Designing a Minibinder for a DUF1579 Domain-Containing Protein

The target is a DUF1579 domain-containing protein from unclassified Acidobacteriota, and the sequence may represent just one of its domains. The starting binder has 64 residues.

Target sequence: MFSVQSLVILAIFWGQFPASGAAEARAHSWFGTWKLNPAKSTANPDSQVKRTTVKIEPWGEGLKVVYDMVGVRGGVTHMEWTGKFDGMDYPVQGVDFVLTHAYRRTGDRSYEITVKVDGSLAATASVVISPDGRTLTSVTTERNPQGRTLQTTSVYEKQ

Starting design: MAKITIIKDSNGDFFVYNPALPSFLPKNFRGIKSKETLKKIVRFLKKFADKFGDYEVVVEKKED

In silico complex, binder last:
């Protein structure tokens, strides 16, 4: 007298994804609006930036990343990047010089950004989304004028 | 007050340092070979500073 009831649960789960666009956005953990949390980030006493927001959204076959910053005097700055996870350099809009980002996936909730200025390597960033999808942590590596490697941790919270 | 530092190395390459930028922008612009690129970076950093806070630009020469 034994029952095989385990397959019924899977059918109910599939009925909860009627909107493909919204489900696709949730399927990639980095999509969303992210606000910098300075208290959890590497301290920067020289910073002139009061707030940083990063919006990451699907864009064609790739993604669009929008940076919005508010300065300590209340000024605002807007930058945009559109590209793909293909390791290719795409330009950042909103700056006066050639700044490119190249995105490469490193896991289901992680990717790496290569930052170049006029084709020269300036920094790399390792990005990880927490398992609960609420925290985006970026660790940026660059070299100072003395050649010393510096790492900066930036923690963002999902809005 | 934030300080934008420009260093010319012995190879004739320029280095620009600005500690005030957020982490998604590099603070260390190294290997700059073109004066035109240097001018564009400095112009952007000055515009950024004008919107955000007090900055000064300091030019330092690295002596060998």

All structures and effects on binding described here are computed, not measured.

The binder lays a long loop across the target's strands, setting F24 against target T52, Y67, M69 and M79, and N28 and R30 against target E142 to N144. Its first helix lies alongside. There, binder K40, I41 and F44 meet target F97, binder R43 and K47 form salt bridges with target D96, and binder F52 rests near target G71. Each candidate edits the best design so far and is compared with it.

Candidate 1. P19T leaves predicted affinity about the same. In the binder's loop, threonine touches target D46 as proline does, but the backbone hydrogen bond to target N44 disappears, as does binder R43's salt bridge to target D96. The design seems to tolerate these losses, and the edit is not kept.

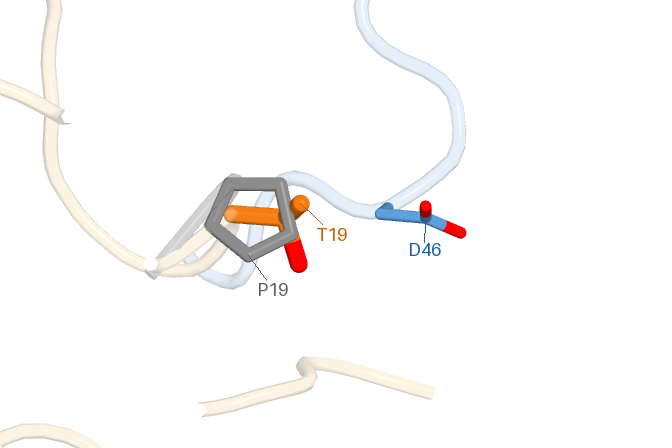
P19T beside target D46, with the old side chain gray, the new one orange and target residues blue. Dashes in these pictures mark polar contacts in a single prediction; the discussion ignores those that don't recur across predictions.

Candidate 2. With A20P, predicted affinity holds steady. The loop alanine only grazes target N44 and D46 to V49, and proline grazes just D46. Binder I7 and P19 lose their contacts while binder I32 reaches target V117, an exchange that brings no net benefit. The starting design stays.

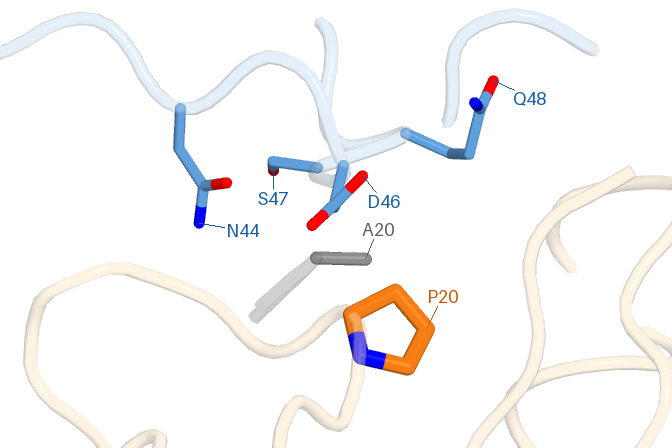
A20P with target N44, D46, S47 and Q48.

Candidate 3. N28E is expected to reduce affinity. The loop asparagine hydrogen-bonds to target E142 through both side chain and backbone. Glutamate bonds instead to the backbone of target R143 and N144, and brings a negative charge close to E142. Repulsion between the acids is a likely cost, and the edit is dropped.

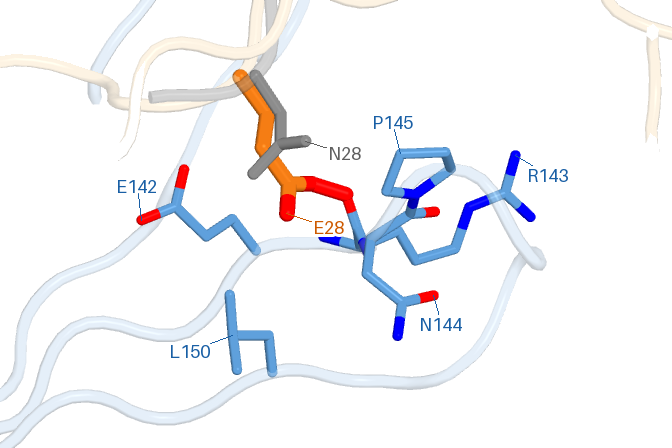
N28E near target E142, R143 and N144.

Candidate 4. For N28E+I41V, predicted affinity falls. Glutamate again gives up the hydrogen bonds to target E142, although binder K27 now forms a salt bridge with that residue. In the helix, valine preserves isoleucine's contact with target F97. Since N28E is unfavorable alone, it may account for the decline, and neither edit is kept.

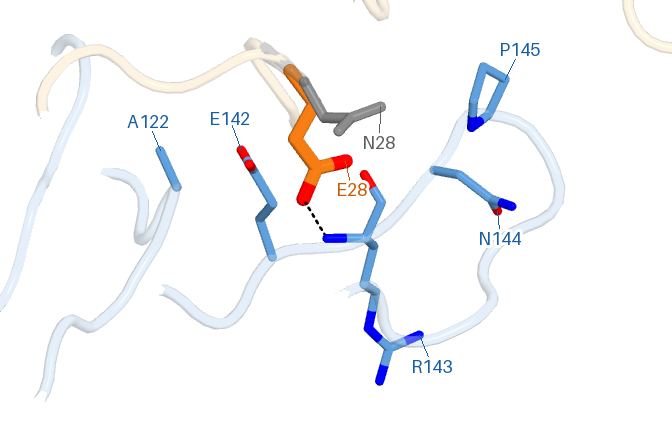
N28E with target A122, E142, R143 and N144.

Candidate 5. P26K+K40V is expected to reduce affinity sharply. Beforehand, the loop proline sits against target V115 and A122, and the helix lysine lies on target F97. Afterward, the binder cannot be placed reliably, so its contacts are unknown. A charge on that nonpolar patch could be costly, as could valine's weaker preference for helices, but the effects cannot be separated. The pair is discarded.

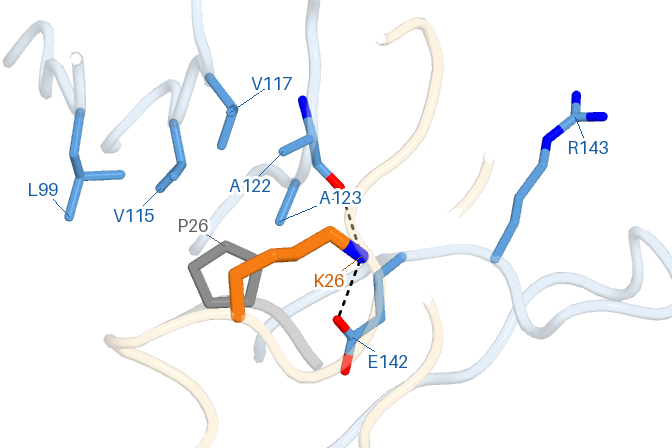
P26K near target L99, V115, V117 and A122.

Candidate 6. N28A+K47R makes little difference to predicted affinity. Alanine loses the hydrogen bonds to target E142 and hardly reaches the surface, while arginine maintains the helix's salt bridge to target D96. This suggests that glutamate's problem at binder position 28 is more the added acid than the missing asparagine. The starting design remains the best so far.

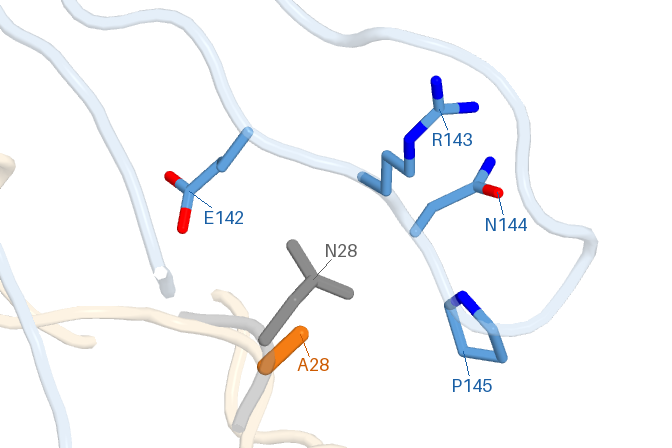
N28A beside target E142, R143, N144 and P145.

Candidate 7. Predicted affinity is essentially unchanged by S23L+R43Y. In the loop, serine's hydrogen bond to target S154 gives way to leucine packing against target T52 and Y156. In the helix, tyrosine touches target D96 but cannot form arginine's salt bridge. The new packing may offset the lost polar interactions, and neither edit is retained.

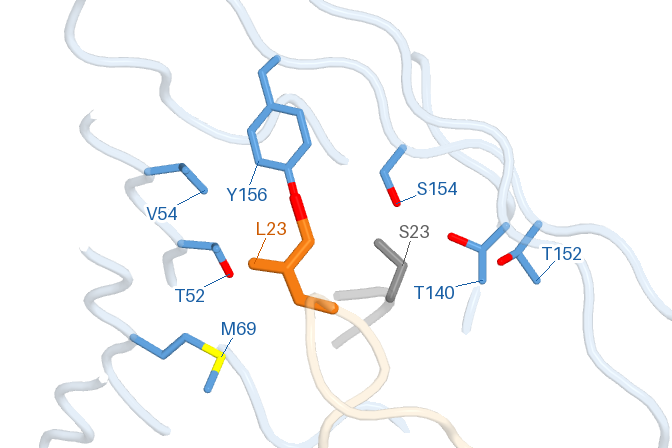
S23L among target T52, S154 and Y156.

Candidate 8. T37R has no clear effect on predicted affinity. The helix threonine hydrogen-bonds to target D118, whereas arginine merely rests against it. Opposite charges can evidently be neighbors without forming a salt bridge. Other contacts shift in both directions, and the edit is set aside.

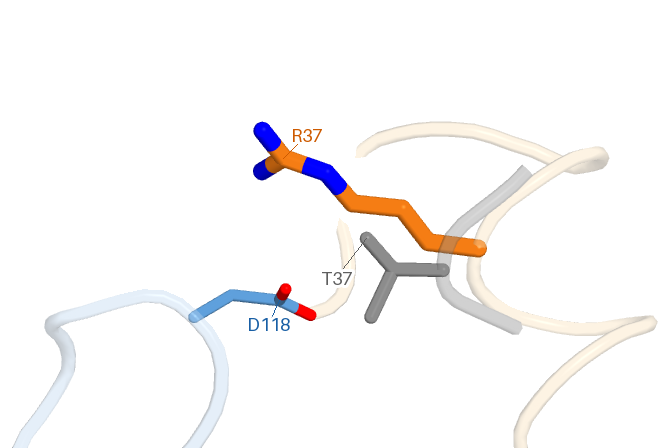
T37R next to target D118.

Candidate 9. After K47S, predicted affinity stays level. Serine, short and uncharged, loses the helix lysine's salt bridge to target D96 and makes no lasting contact of its own. That bridge appears dispensable, perhaps because binder R43 still pairs with the same acid. The edit is not carried forward.

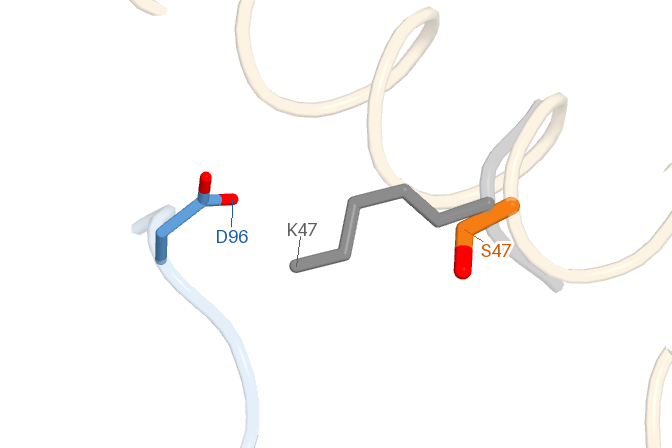
K47S with target D96.

Candidate 10. With R30P+F52Q, predicted affinity rises sharply. In the loop, arginine's hydrogen bonds to the backbone of target R143 and N144 are replaced by proline packing on target A122. In the helix, glutamine gives up phenylalanine's contacts with target M69, V70 and T77, stays against target Q48 and G71, and hydrogen-bonds to the G71 backbone. Proline may steady the loop, and an amide may suit the exposed backbone around a glycine, but neither edit can be credited alone. This becomes the best design so far.

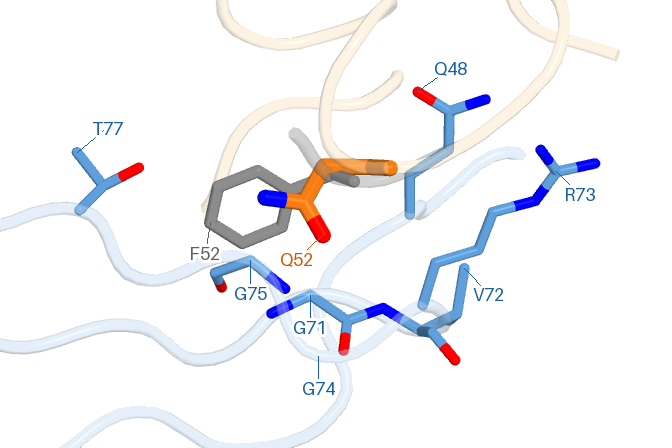
F52Q near target Q48, G71, V72, R73 and T77.

Candidate 11. K40R barely moves predicted affinity. Both side chains extend from the binder's helix to lie against target D96 and F97, and both are long and positively charged, so they seem interchangeable here. The best design so far keeps its lysine.

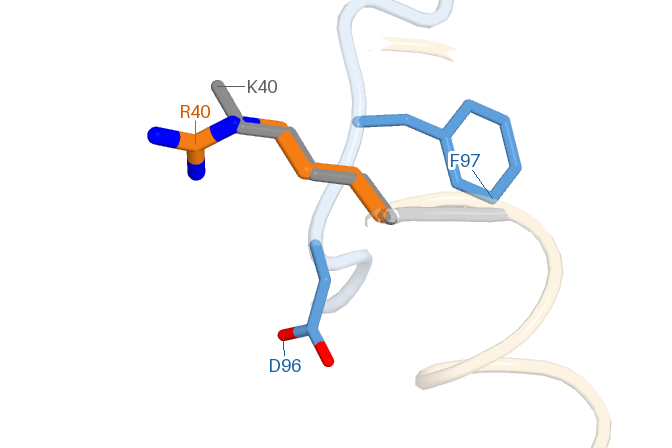
K40R against target D96 and F97.

Candidate 12. Predicted affinity falls steeply with T37K+F44K, both in the helix. Lysine at 37 turns a hydrogen bond with target D118 into a salt bridge. Lysine at 44 bonds to the backbone of target D96 and still touches F97, but loses phenylalanine's contact with target V95. Since position 37 tolerated arginine earlier, replacing the aromatic ring with a charge is the likelier cause, though it is not isolated. Both edits are dropped.

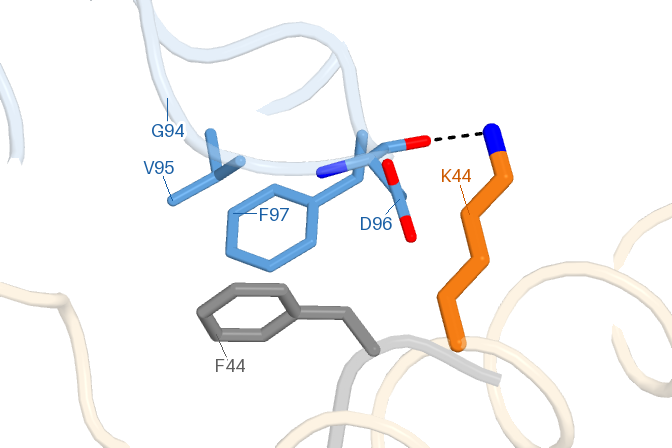
F44K with target G94, V95, D96 and F97.

Candidate 13. A20S+F44L is expected to reduce affinity. In the best design so far, loop residue A20 shares a backbone hydrogen bond with target Q48. Serine touches target S47 and Q48 but lacks that bond. Leucine keeps the helix against target V95 and F97 while losing touch with D96. Either the lost bond or the smaller hydrophobic side chain could be responsible, and the pair is not kept.

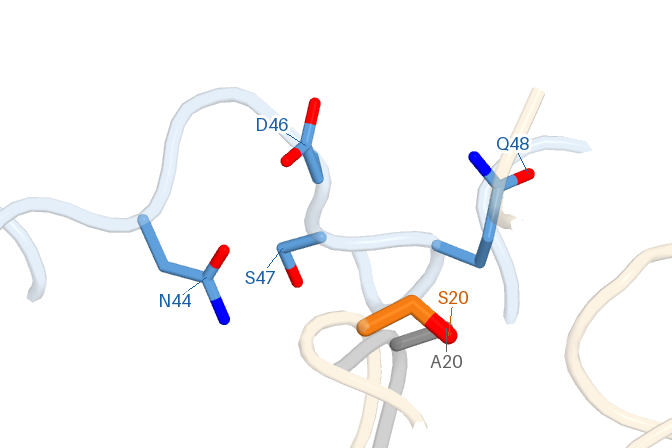
A20S beside target N44, D46, S47 and Q48.

Candidate 14. Under P30N, predicted affinity falls. Asparagine bonds to the backbone of target R143, much as the original arginine did, and gives up proline's packing on target A122. Binder G31 also loses its backbone hydrogen bond to target S120, and binder F15 its contact with target N144. Proline probably holds this loop in a favorable shape, and it stays.

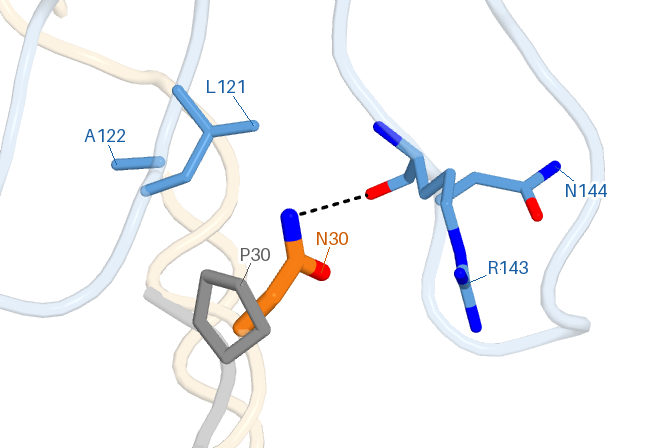
P30N among target L121, A122, R143 and N144.

Candidate 15. D9T is expected to enhance affinity. Neither aspartate nor threonine at this site in the binder's first strand makes steady contact with the target, so direct interactions do not explain the gain. Threonine favors strands and may help indirectly. Elsewhere, binder K51 gains contact with target G75, and binder Q52 bonds to the backbone of target R73. D9T joins R30P+F52Q in the best design so far.

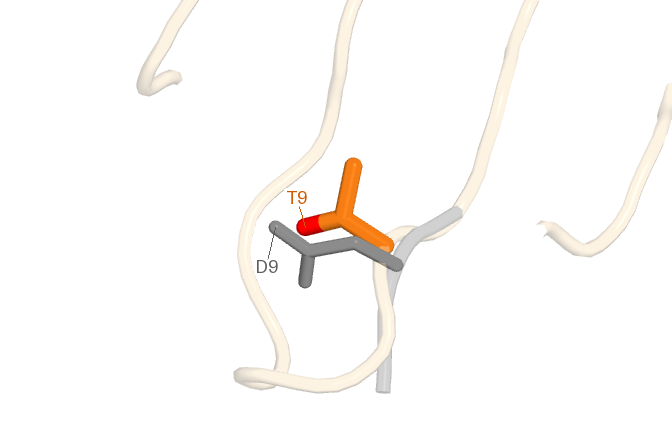
D9T, with no target residue close enough to be drawn.

Candidate 16. With A20P+K47R, predicted affinity falls. Arginine preserves the salt bridge to target D96. Proline, which has no backbone NH, loses alanine's hydrogen bond with target Q48, and neighboring binder P19 and P22 lose contacts too. A20P was neutral in the starting design, where that bond was absent, so its cost may depend on how the loop now sits. A contribution from K47R cannot be excluded, and both are set aside.

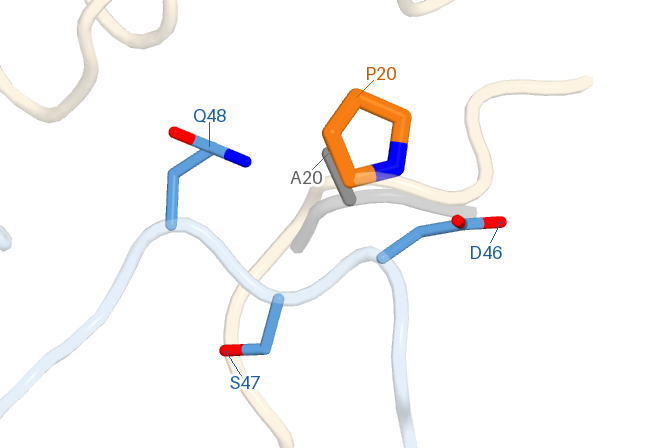
A20P near target D46, S47 and Q48.

Candidate 17. F24G is expected to reduce affinity. The loop phenylalanine fills a largely hydrophobic patch formed by target T52, Y67, M69 and M79, while glycine only skims the surface. Removing the ring probably leaves the patch unfilled and the loop more flexible. Phenylalanine is retained.

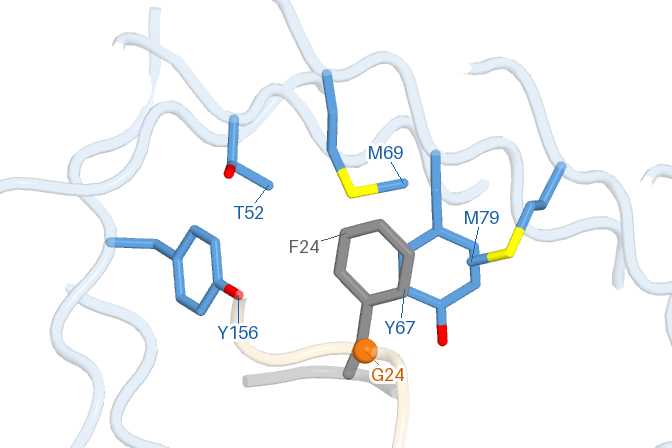
F24G with target T52, Y67, M69, M79 and Y156.

Candidate 18. Predicted affinity falls with K51E. The helix lysine lies against target G75 and hydrogen-bonds to the backbone of V76. Glutamate bonds to the G75 backbone instead, and binder A20 loses its hold on target Q48. Lysine's reach and ability to donate hydrogen bonds may suit this edge better, so it stays.

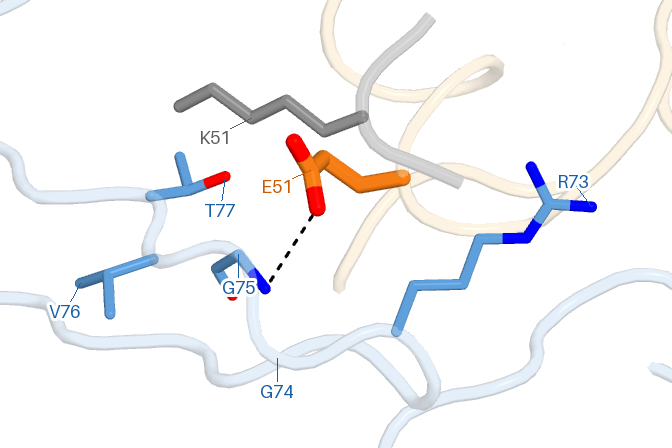
K51E beside target R73, G74, G75, V76 and T77.

The best design overall is candidate 15, which carries D9T+R30P+F52Q. Its predicted affinity is far higher than the starting design's, and its interface is modelled with confidence.

Final design: MAKITIIKTSNGDFFVYNPALPSFLPKNFPGIKSKETLKKIVRFLKKFADKQGDYEVVVEKKED

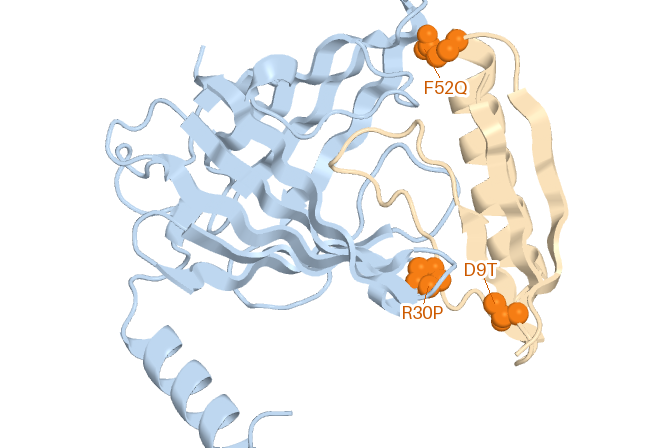
The final complex, with the target pale blue, the binder pale orange and side chains that differ from the start as orange spheres.

For this target, the predictions favor a shaped loop and a helix that together cover its hydrophobic patches. Binder F24 supplies a large nonpolar side chain for target Y67, M69 and M79, and binder F44 appears to do the same for target V95 and F97. Binder P26 and P30 pack around target A122. Proline beats asparagine at 30, while the evidence for F44 and P26 comes only from paired edits.

At the edges, the predictions favor reaching the target's backbone, with binder A20 at target Q48, K51 at target V76 and, as part of a paired edit, Q52 along target G71 to R73. Away from the interface, threonine is preferred to aspartate at binder position 9. The binder's charged contacts with target D96 seem more negotiable. The changes to avoid are glutamate at binder positions 28 and 51, glycine at 24 and, less certainly, lysine at 26 or 44 and replacements that break the backbone hydrogen bond at 20.